Designing a minibinder against a DUF4363 family protein

The target is a DUF4363 family protein from Paenalkalicoccus suaedae, possibly one domain of it, and the binder is a 91-residue minibinder.

Target sequence: MLITIVLILSFSLYQSQKELDHQYSRALYQTVLATDQFATYLEDSPESNSNIEIYSLTVTNATRNVYGFNSDMSERNREYRELFSDYETAFIEFQEDNVSVEQLASTVRELHTKLMEDYESQ

Starting binder: HSRMSERVRERLANVLRSVERAERQADDDDDEYYQELSQVRELLQYAIENGDEDAISEAIKELLEIARDTDNNDVMQQAVQALMYLPEVEQ

A model of the two together, with the target as the first chain:
């Protein structure tokens, strides 16, 4: 009885952790895709500010999902917080005409590169 | 009223379906933006049926404001998904 209960709980915990790892990898990949899409748009098509905001919101939504899988105090979460904050600041500066579209594109591409490196290291 | 191309009409129909999903998610979560999403859905439906481009623009503007302001990430996801049908022509 007790040994069987322990085995069932251990298997359930393993399956739960495997599912969480899969969900995190998917969230990270979606953020890789969103940042690539946004960087590509900025590099190729600088003309529509409303489209730029739509792409930016897609990135913001994806990054919030990544935060949901990391503890607030983890080293990984602190690094992402800095990267995403730098991105958010650059976007605000772009909206205020203090940063060019080329500078924004570079910032988004750098974010994408870091996220891709992290995704590939899994 | 409408001179919209079939491609534009199809994309707006996709926007409408995603707004309907956002509205249902907001209702399920008792989200503060439920009523605003319902108003966006009604305005967008009217605008598409009548080819009213100014009403379409207003509905999209309101949807963008909701996506910008909501703290419910599931609602935000549906709203952003709806909005992403608009730039897809350029990809």
């Amino acid at each position: 009885m007790l040994i069987t209960i322990v085995l069932i709980l251990s298997f359930s915990l393993y399956q739960s952790q495997k599912e969480l790892d899969h969900q995190y990898s998917r969230a990270l990949y979606q953020t890789v895709l969103a940042t690539d899409q946004f960087a590509t748009y900025l590099e190729d098509s600088p003309e529509s500010n409303s489209n730029i905001e739509i792409y930016s919101l897609t990135v913001t939504n994806a990054t919030r999902n990544v935060y949901g899988f990391n503890s607030d105090m983890s080293e990984r979460n602190r690094e992402y917080r800095e990267l995403f904050s730098d991105y958010e600041t650059a976007f605000i500066e772009f909206q205020e005409d203090n940063v060019s579209v080329e500078q924004l594109a570079s910032t988004v591409r750098e974010l994408h590169t870091k996220l891709m490196e992290d995704y590939e290291s899994q | 009223h409408s001179r919209m191309s079939e491609r534009v009409r199809e994309r707006l129909a996709n926007v409408l379906r995603s707004v309907e999903r956002a509205e249902r998610q907001a209702d399920d979560d008792d989200d503060e933006y439920y009523q605003e999403l319902s108003q966006v859905r009604e305005l967008l439906q009217y605008a598409i049926e009548n080819g009213d481009e100014d009403a379409i623009s207003e509905a999209i503007k309101e949807l963008l404001e909701i996506a910008r302001d909501t703290d419910n990430n599931d609602v935000m996801q549906q709203a952003v998904q709806a909005l992403m049908y608009l730039p897809e022509v350029e990809q």

The site is a helical surface where the target's hydrophobic I54, Y55 and L57 lie among the polar E53, T58, T60, N61, R64 and N65. From the binder's helix 3, L64 packs on target E53 and R68 forms a salt bridge with it. From helix 4, M76, V80, L83 and M84 cover the target between I54 and N61, while N73 hydrogen-bonds to target N61 and N65.

All structures and binding changes here come from computer prediction, not from measurement. Each step edits the binder, starting from the best design so far.

Step 1. If L64->I + M76->F were made, binding would probably improve. In helix 3, L64 touches only target E53, whereas isoleucine also reaches S50 and I54. In helix 4, M76 lies on target L57, T60 and N61, and phenylalanine lies on T60, N61 and R64, its flat ring plausibly suiting their carbon-rich parts. Binder A67 picks up target L57, and binder M84 and L86 add packing, although N73 loses some of its hydrogen bonds. Broader packing may outweigh that loss, but neither edit can be credited alone. Both are carried forward.

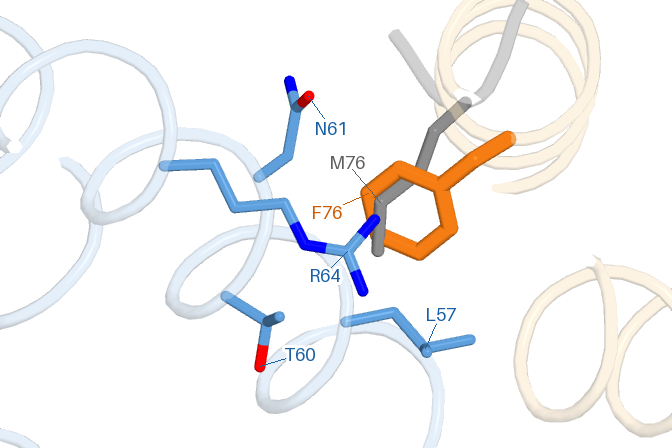
M76->F beside target L57, T60, N61 and R64, with the old side chain gray, the new one orange and the target's residues blue. Each close-up shows one of several predicted models, with close polar atoms joined by dashes; the text counts only contacts that most of the models share.

Step 2. Introduced into the binder, F76->V + P87->A give a predicted affinity that is severely compromised. F76 covers target T60, N61 and R64, and P87, in the loop after helix 4, rests on target N51, I54 and Y55. The variant cannot be placed on the target with confidence. Both side chains shrink, which probably thins the packing at both ends of the interface. The edits are dropped.

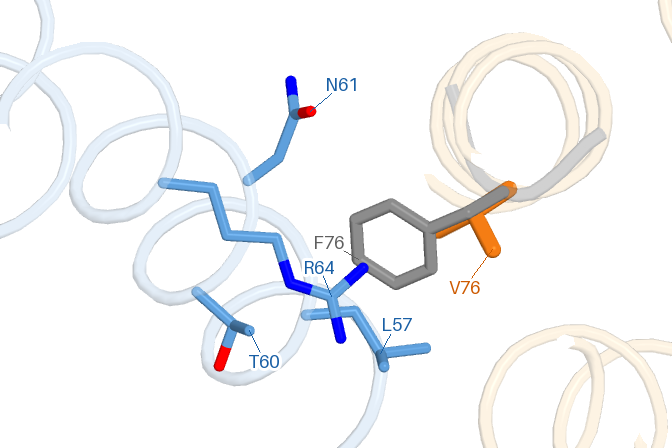
F76->V with target L57, T60, N61 and R64.

Step 3. With S18->F + K61->E + Q77->N, the modelled association seems to deteriorate. Binder S18 in helix 1 and K61 in helix 3 have no lasting contact with the target, and Q77 in helix 4 only grazes target N61 and N65. The variant's placement is uncertain, and these sparse contacts do not explain why. None of the edits is kept.

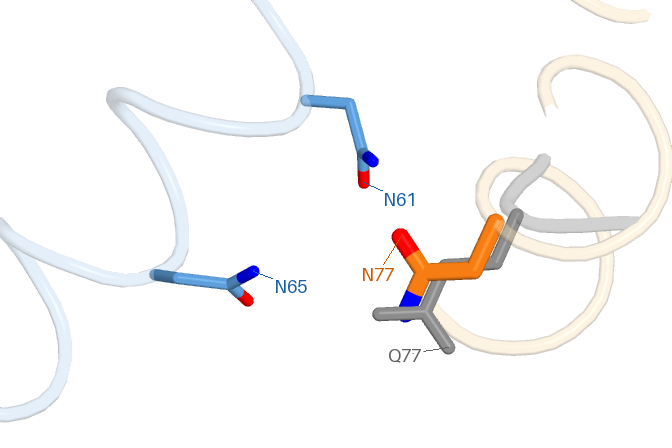
Q77->N with target N61 and N65.

Step 4. Computationally, the binder carrying L83->F binds far less well than the best design so far. L83, in helix 4, packs on target I54, and with phenylalanine no reliable complex emerges. Both residues are hydrophobic, so shape is the likely difficulty: a broad, rigid ring may not fit where leucine does. Leucine stays.

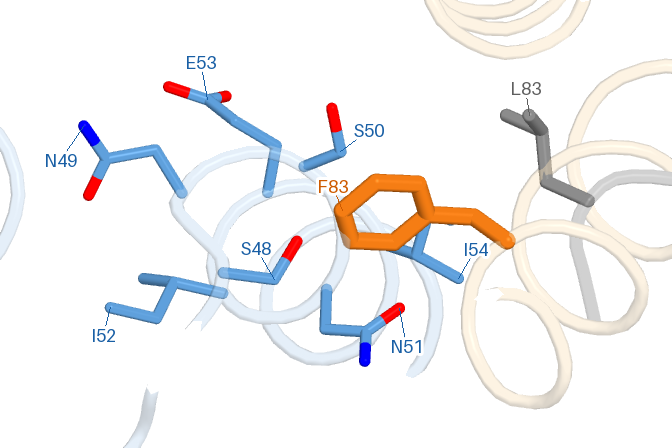
L83->F with the target stretch from S48 to I54.

Step 5. If F76->M + V80->W were made, binding would probably be badly compromised. Position 76 gives up its ring on target T60, N61 and R64, and the largest side chain replaces the compact V80 on target L57. The prediction finds no dependable arrangement. Methionine already works at 76 in the starting complex, so crowding by tryptophan is the stronger suspect, though unproven. Both edits are discarded.

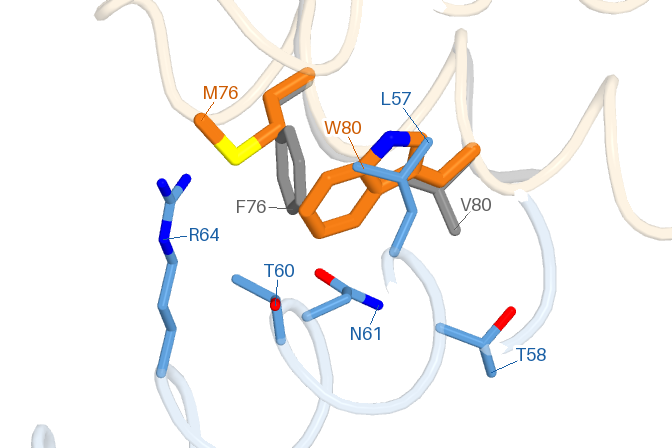
V80->W and F76->M with target L57, T58, T60, N61 and R64.

Step 6. Introduced together, V80->Q + L83->A + M84->Q give a much lower predicted affinity. These helix 4 residues pack on target L57, I54 and T58 respectively, and the variant has no well-defined position on the target. Two become polar and one becomes tiny, which probably removes much of the helix's hydrophobic face. The share of each edit is unknown, and the set is dropped.

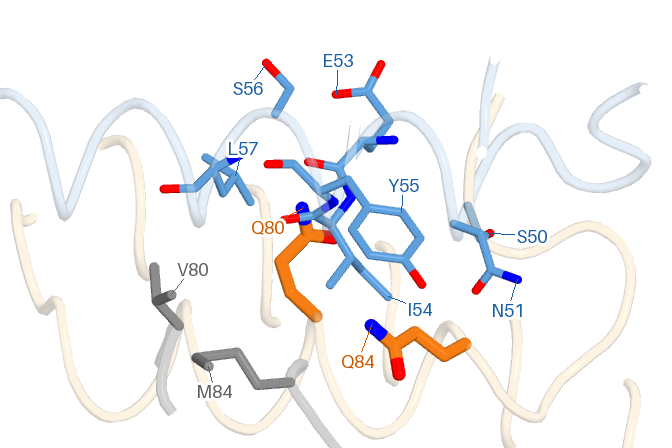
V80->Q and M84->Q with target S50, N51 and E53 through L57.

Step 7. With A67->S, the modelled association seems to deteriorate sharply. The methyl group of A67, in helix 3, packs on target L57, and with serine the binder no longer docks convincingly. A hydroxyl pressed against leucine would lose its water without gaining a hydrogen bond there, which may explain so large an effect from one atom. Alanine stays.

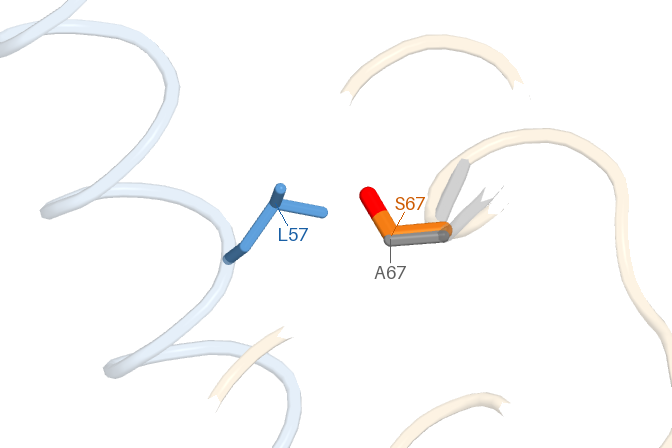
A67->S with target L57.

Step 8. Computationally, the binder carrying D31->S + M84->Q + P87->L binds better than the best design so far. Loop position 31 has no regular target contact before or after. M84 packs on target T58, while glutamine only brushes I54 and T58. L87 keeps proline's partners, target N51, I54 and Y55, and its larger, flexible side chain may cover them more fully. Binder L86 loses its packing on target I54, and binder E90 its hydrogen bond to target S48. The contacts single out no cause, but glutamine is evidently acceptable at 84, which points to positions 80 and 83 in step 6. All three edits are carried forward.

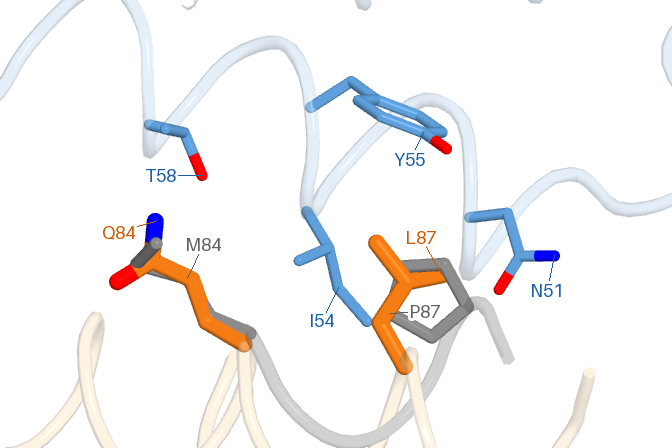
P87->L and M84->Q with target N51, I54, Y55 and T58.

Step 9. If A67->V + F76->R were made, binding would probably be far weaker. A67 touches target L57, and F76 now spans target L57, T60, N61 and R64. No trustworthy complex is predicted for the variant. Valine may be too bulky at 67, and arginine would bring a positive charge close to target R64. Either could be responsible, and neither is kept.

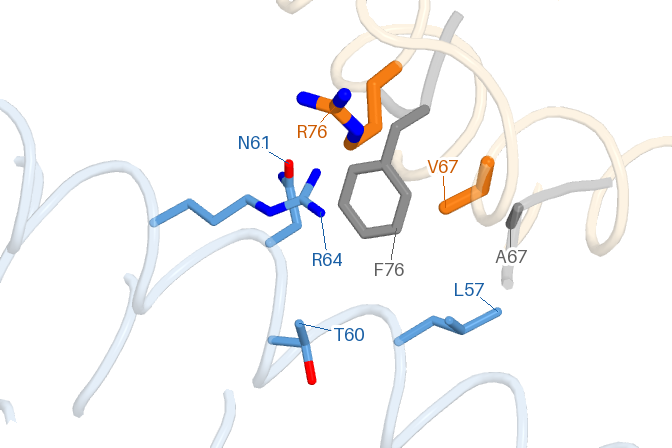
F76->R and A67->V with target L57, T60, N61 and R64.

Step 10. Introduced into the binder, R68->P + V80->T give a predicted affinity that is heavily compromised, and the binding geometry becomes uncertain. Proline cannot make the salt bridge from R68 to target E53, and it may distort helix 3. Threonine has valine's shape but would offer a hydroxyl to the hydrophobic target L57. Both edits are dropped.

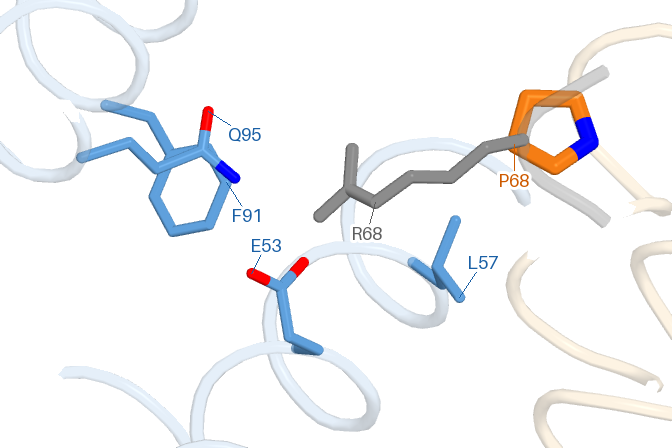
R68->P with target E53, L57, F91 and Q95.

Step 11. With R68->L + N73->S + F76->L, the modelled association seems to deteriorate greatly, leaving no clear docking position. Before the edits, R68 pairs with target E53, N73 hydrogen-bonds to target R64, and F76 packs from target L57 to R64. Leucine suits a helix but has no charge for the salt bridge, and the other two replacements are smaller, so several contacts probably suffer at once. The set is discarded.

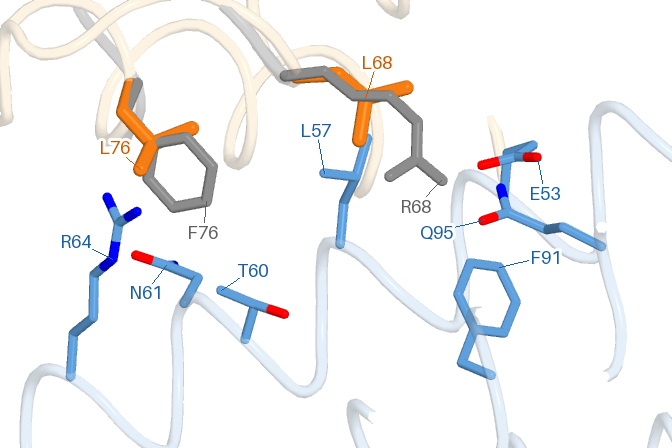
F76->L and R68->L with target E53, L57, T60, N61, R64, F91 and Q95.

Step 12. Computationally, the binder carrying I64->P + L87->W binds much less well than the best design so far. I64 packs on target S50, E53 and I54, and L87 on target N51, I54 and Y55, but the variant's contacts cannot be assigned reliably. Proline within helix 3 probably disrupts its backbone hydrogen bonding, so this says little about tryptophan at 87. Neither edit is kept.

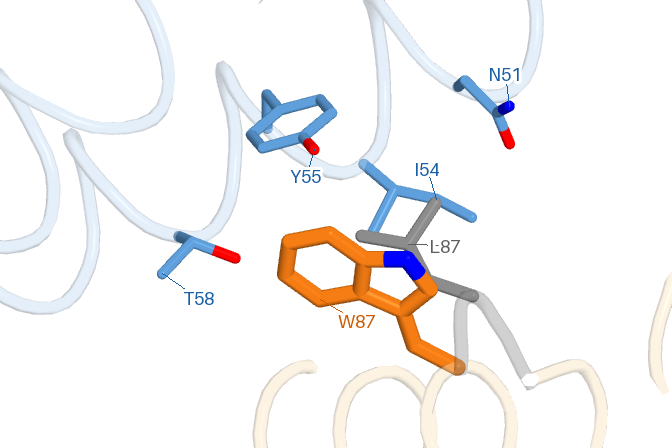
L87->W with target N51, I54, Y55 and T58.

Step 13. If V80->A were made, binding would probably fall steeply. Alanine lacks the two methyl groups with which valine packs on target L57, and the binder finds no settled position. It is still nonpolar and favors a helix, so the likely cost is a gap in the middle of the interface. Valine stays.

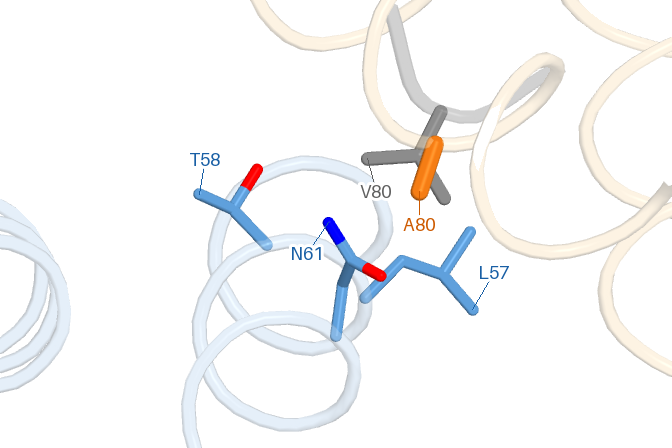
V80->A with target L57, T58 and N61.

Step 14. Introduced into the binder, V80->F gives a predicted affinity that is greatly reduced. Valine's contact with target L57 again gives way to an uncertain complex, this time probably because the ring holds the helices apart. With step 13, this suggests a space closely matched to valine in size. The edit is dropped.

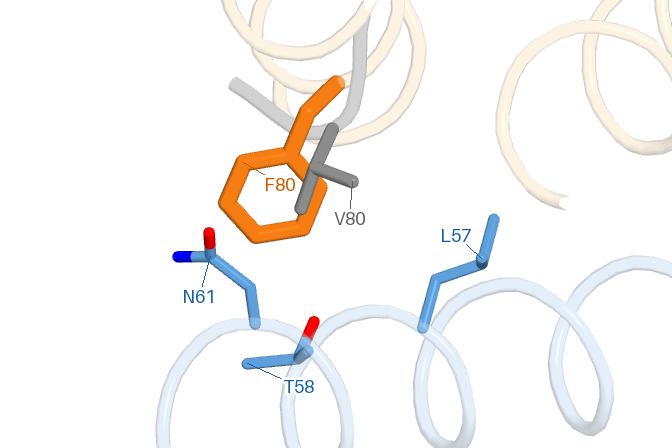
V80->F with target L57, T58 and N61.

Step 15. With Y33->F + Q84->M, the modelled association seems to weaken. Loop position 33 makes no consistent target contact with either ring. Methionine at 84 turns glutamine's light touch on target I54 and T58 into packing on T58, and binder V80 also reaches T58. The added contacts do not account for the decline, which could come from either edit. Y33 and Q84 remain.

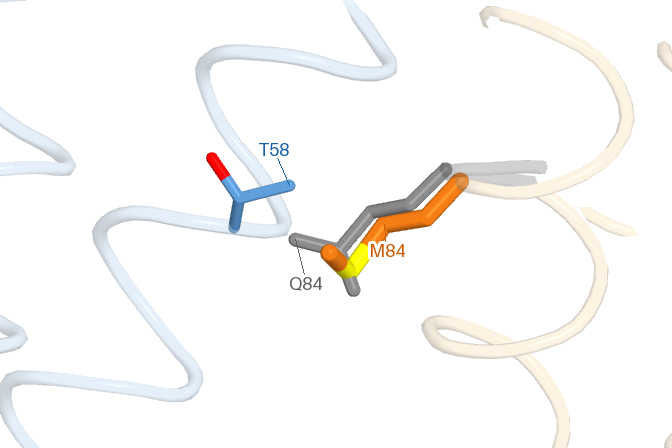
Q84->M with target T58.

Step 16. Computationally, the binder carrying V15->A binds better than the best design so far. Position 15, in helix 1, has no stable target contact as either residue, yet the interface shifts. Binder R68 gains packing on target L57, and binder E88 gains a backbone hydrogen bond to target N51 and a hydrogen bond to target Y55, while I64 leaves target I54. The effect is presumably indirect, perhaps because the smaller, helix-favoring alanine lets the binder's helices settle differently. The edit is carried forward.

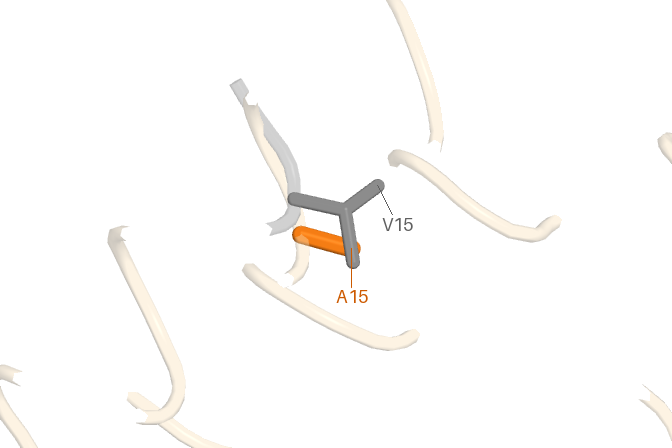
V15->A, with no target residue near enough to be drawn.

Step 17. If A67->G + L87->A were made, binding would probably be compromised. Glycine hardly reaches target L57, on which alanine packs, and A87 keeps only target I54, losing N51 and Y55. Binder E88 loses both hydrogen bonds, I64 trades target L57 for I54, and F76 gains L57. The complex stays defined, but the smaller side chains seem to cover the site less well. Both edits are dropped.

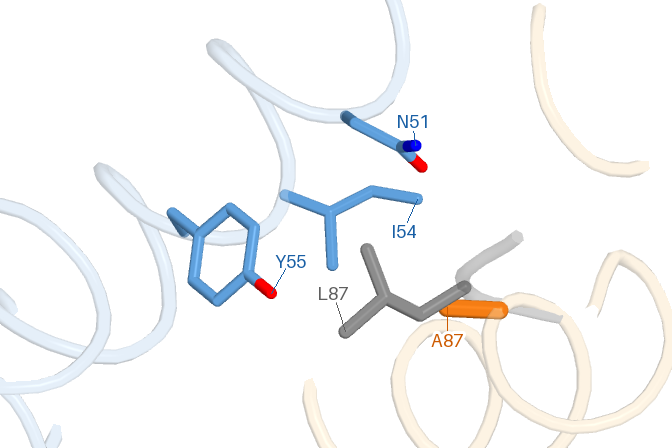
L87->A with target N51, I54 and Y55.

Step 18. Introduced into the binder, I60->M + R68->Y + N73->D give a lower predicted affinity. Position 60, in helix 3, only skims the target either way. R68 forms a salt bridge with target E53, hydrogen-bonds to S56 and packs on L57 and F91. Tyrosine hydrogen-bonds to E53 and packs on E53 and L57, but loses the charge pair, S56 and F91. D73 turns a faint contact with target R64 into a salt bridge, and binder Q91 gains a hydrogen bond to target Y55, while E88 loses both of its own. The gains apparently fail to repay the losses, and the set is not kept.

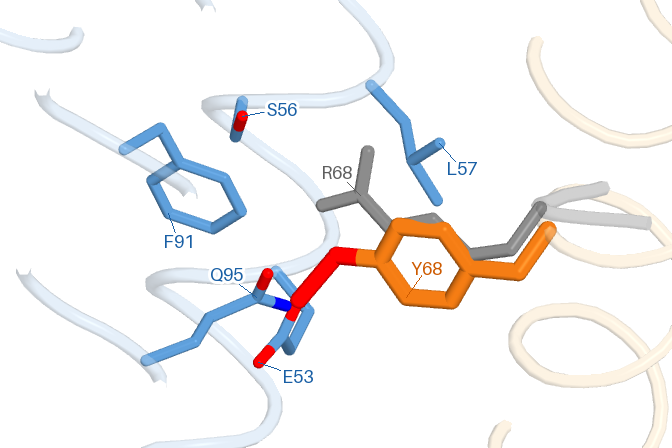
R68->Y with target E53, S56, L57, F91 and Q95.

The best design overall is that of step 16, carrying V15->A + D31->S + L64->I + M76->F + M84->Q + P87->L. It is predicted to bind far better than the starting binder, with a confidently modelled interface.

Final binder: HSRMSERVRERLANALRSVERAERQADDDDSEYYQELSQVRELLQYAIENGDEDAISEAIKELIEIARDTDNNDVFQQAVQALQYLLEVEQ

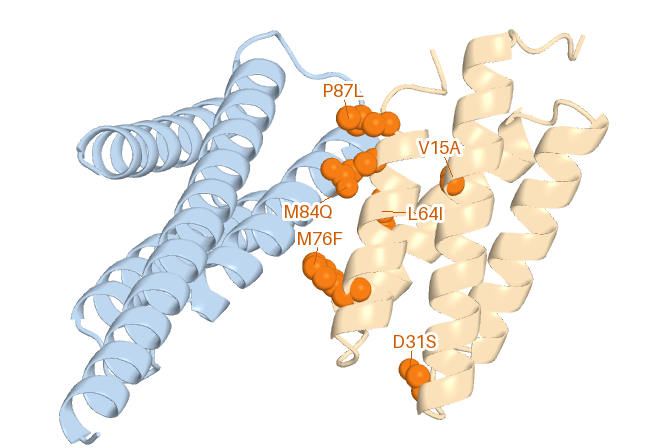
The whole final complex, with the target pale blue, the binder pale orange and the side chains that differ from the start as orange spheres.

For this target, the predictions favor closely fitted nonpolar side chains around its L57 and I54. Binder A67 and V80 meet L57, supported by I64, and binder L83 meets I54. Single edits give the firmest evidence here, favoring alanine over serine at 67, valine over alanine or phenylalanine at 80, and leucine over phenylalanine at 83.

Around that center, on evidence from combined edits, they favor an aromatic ring at 76 against target T60, N61 and R64, leucine at 87 against target N51, I54 and Y55, and arginine at 68 to pair with target E53. Binder E88 adds hydrogen bonds to target N51 and Y55, position 84 can be polar, and alanine at 15 helps from outside the interface. They disfavor polar groups at 67 and 80, large rings at 80 and 83, trimming the packing side chains, proline in helix 3, and giving up the salt bridge to target E53.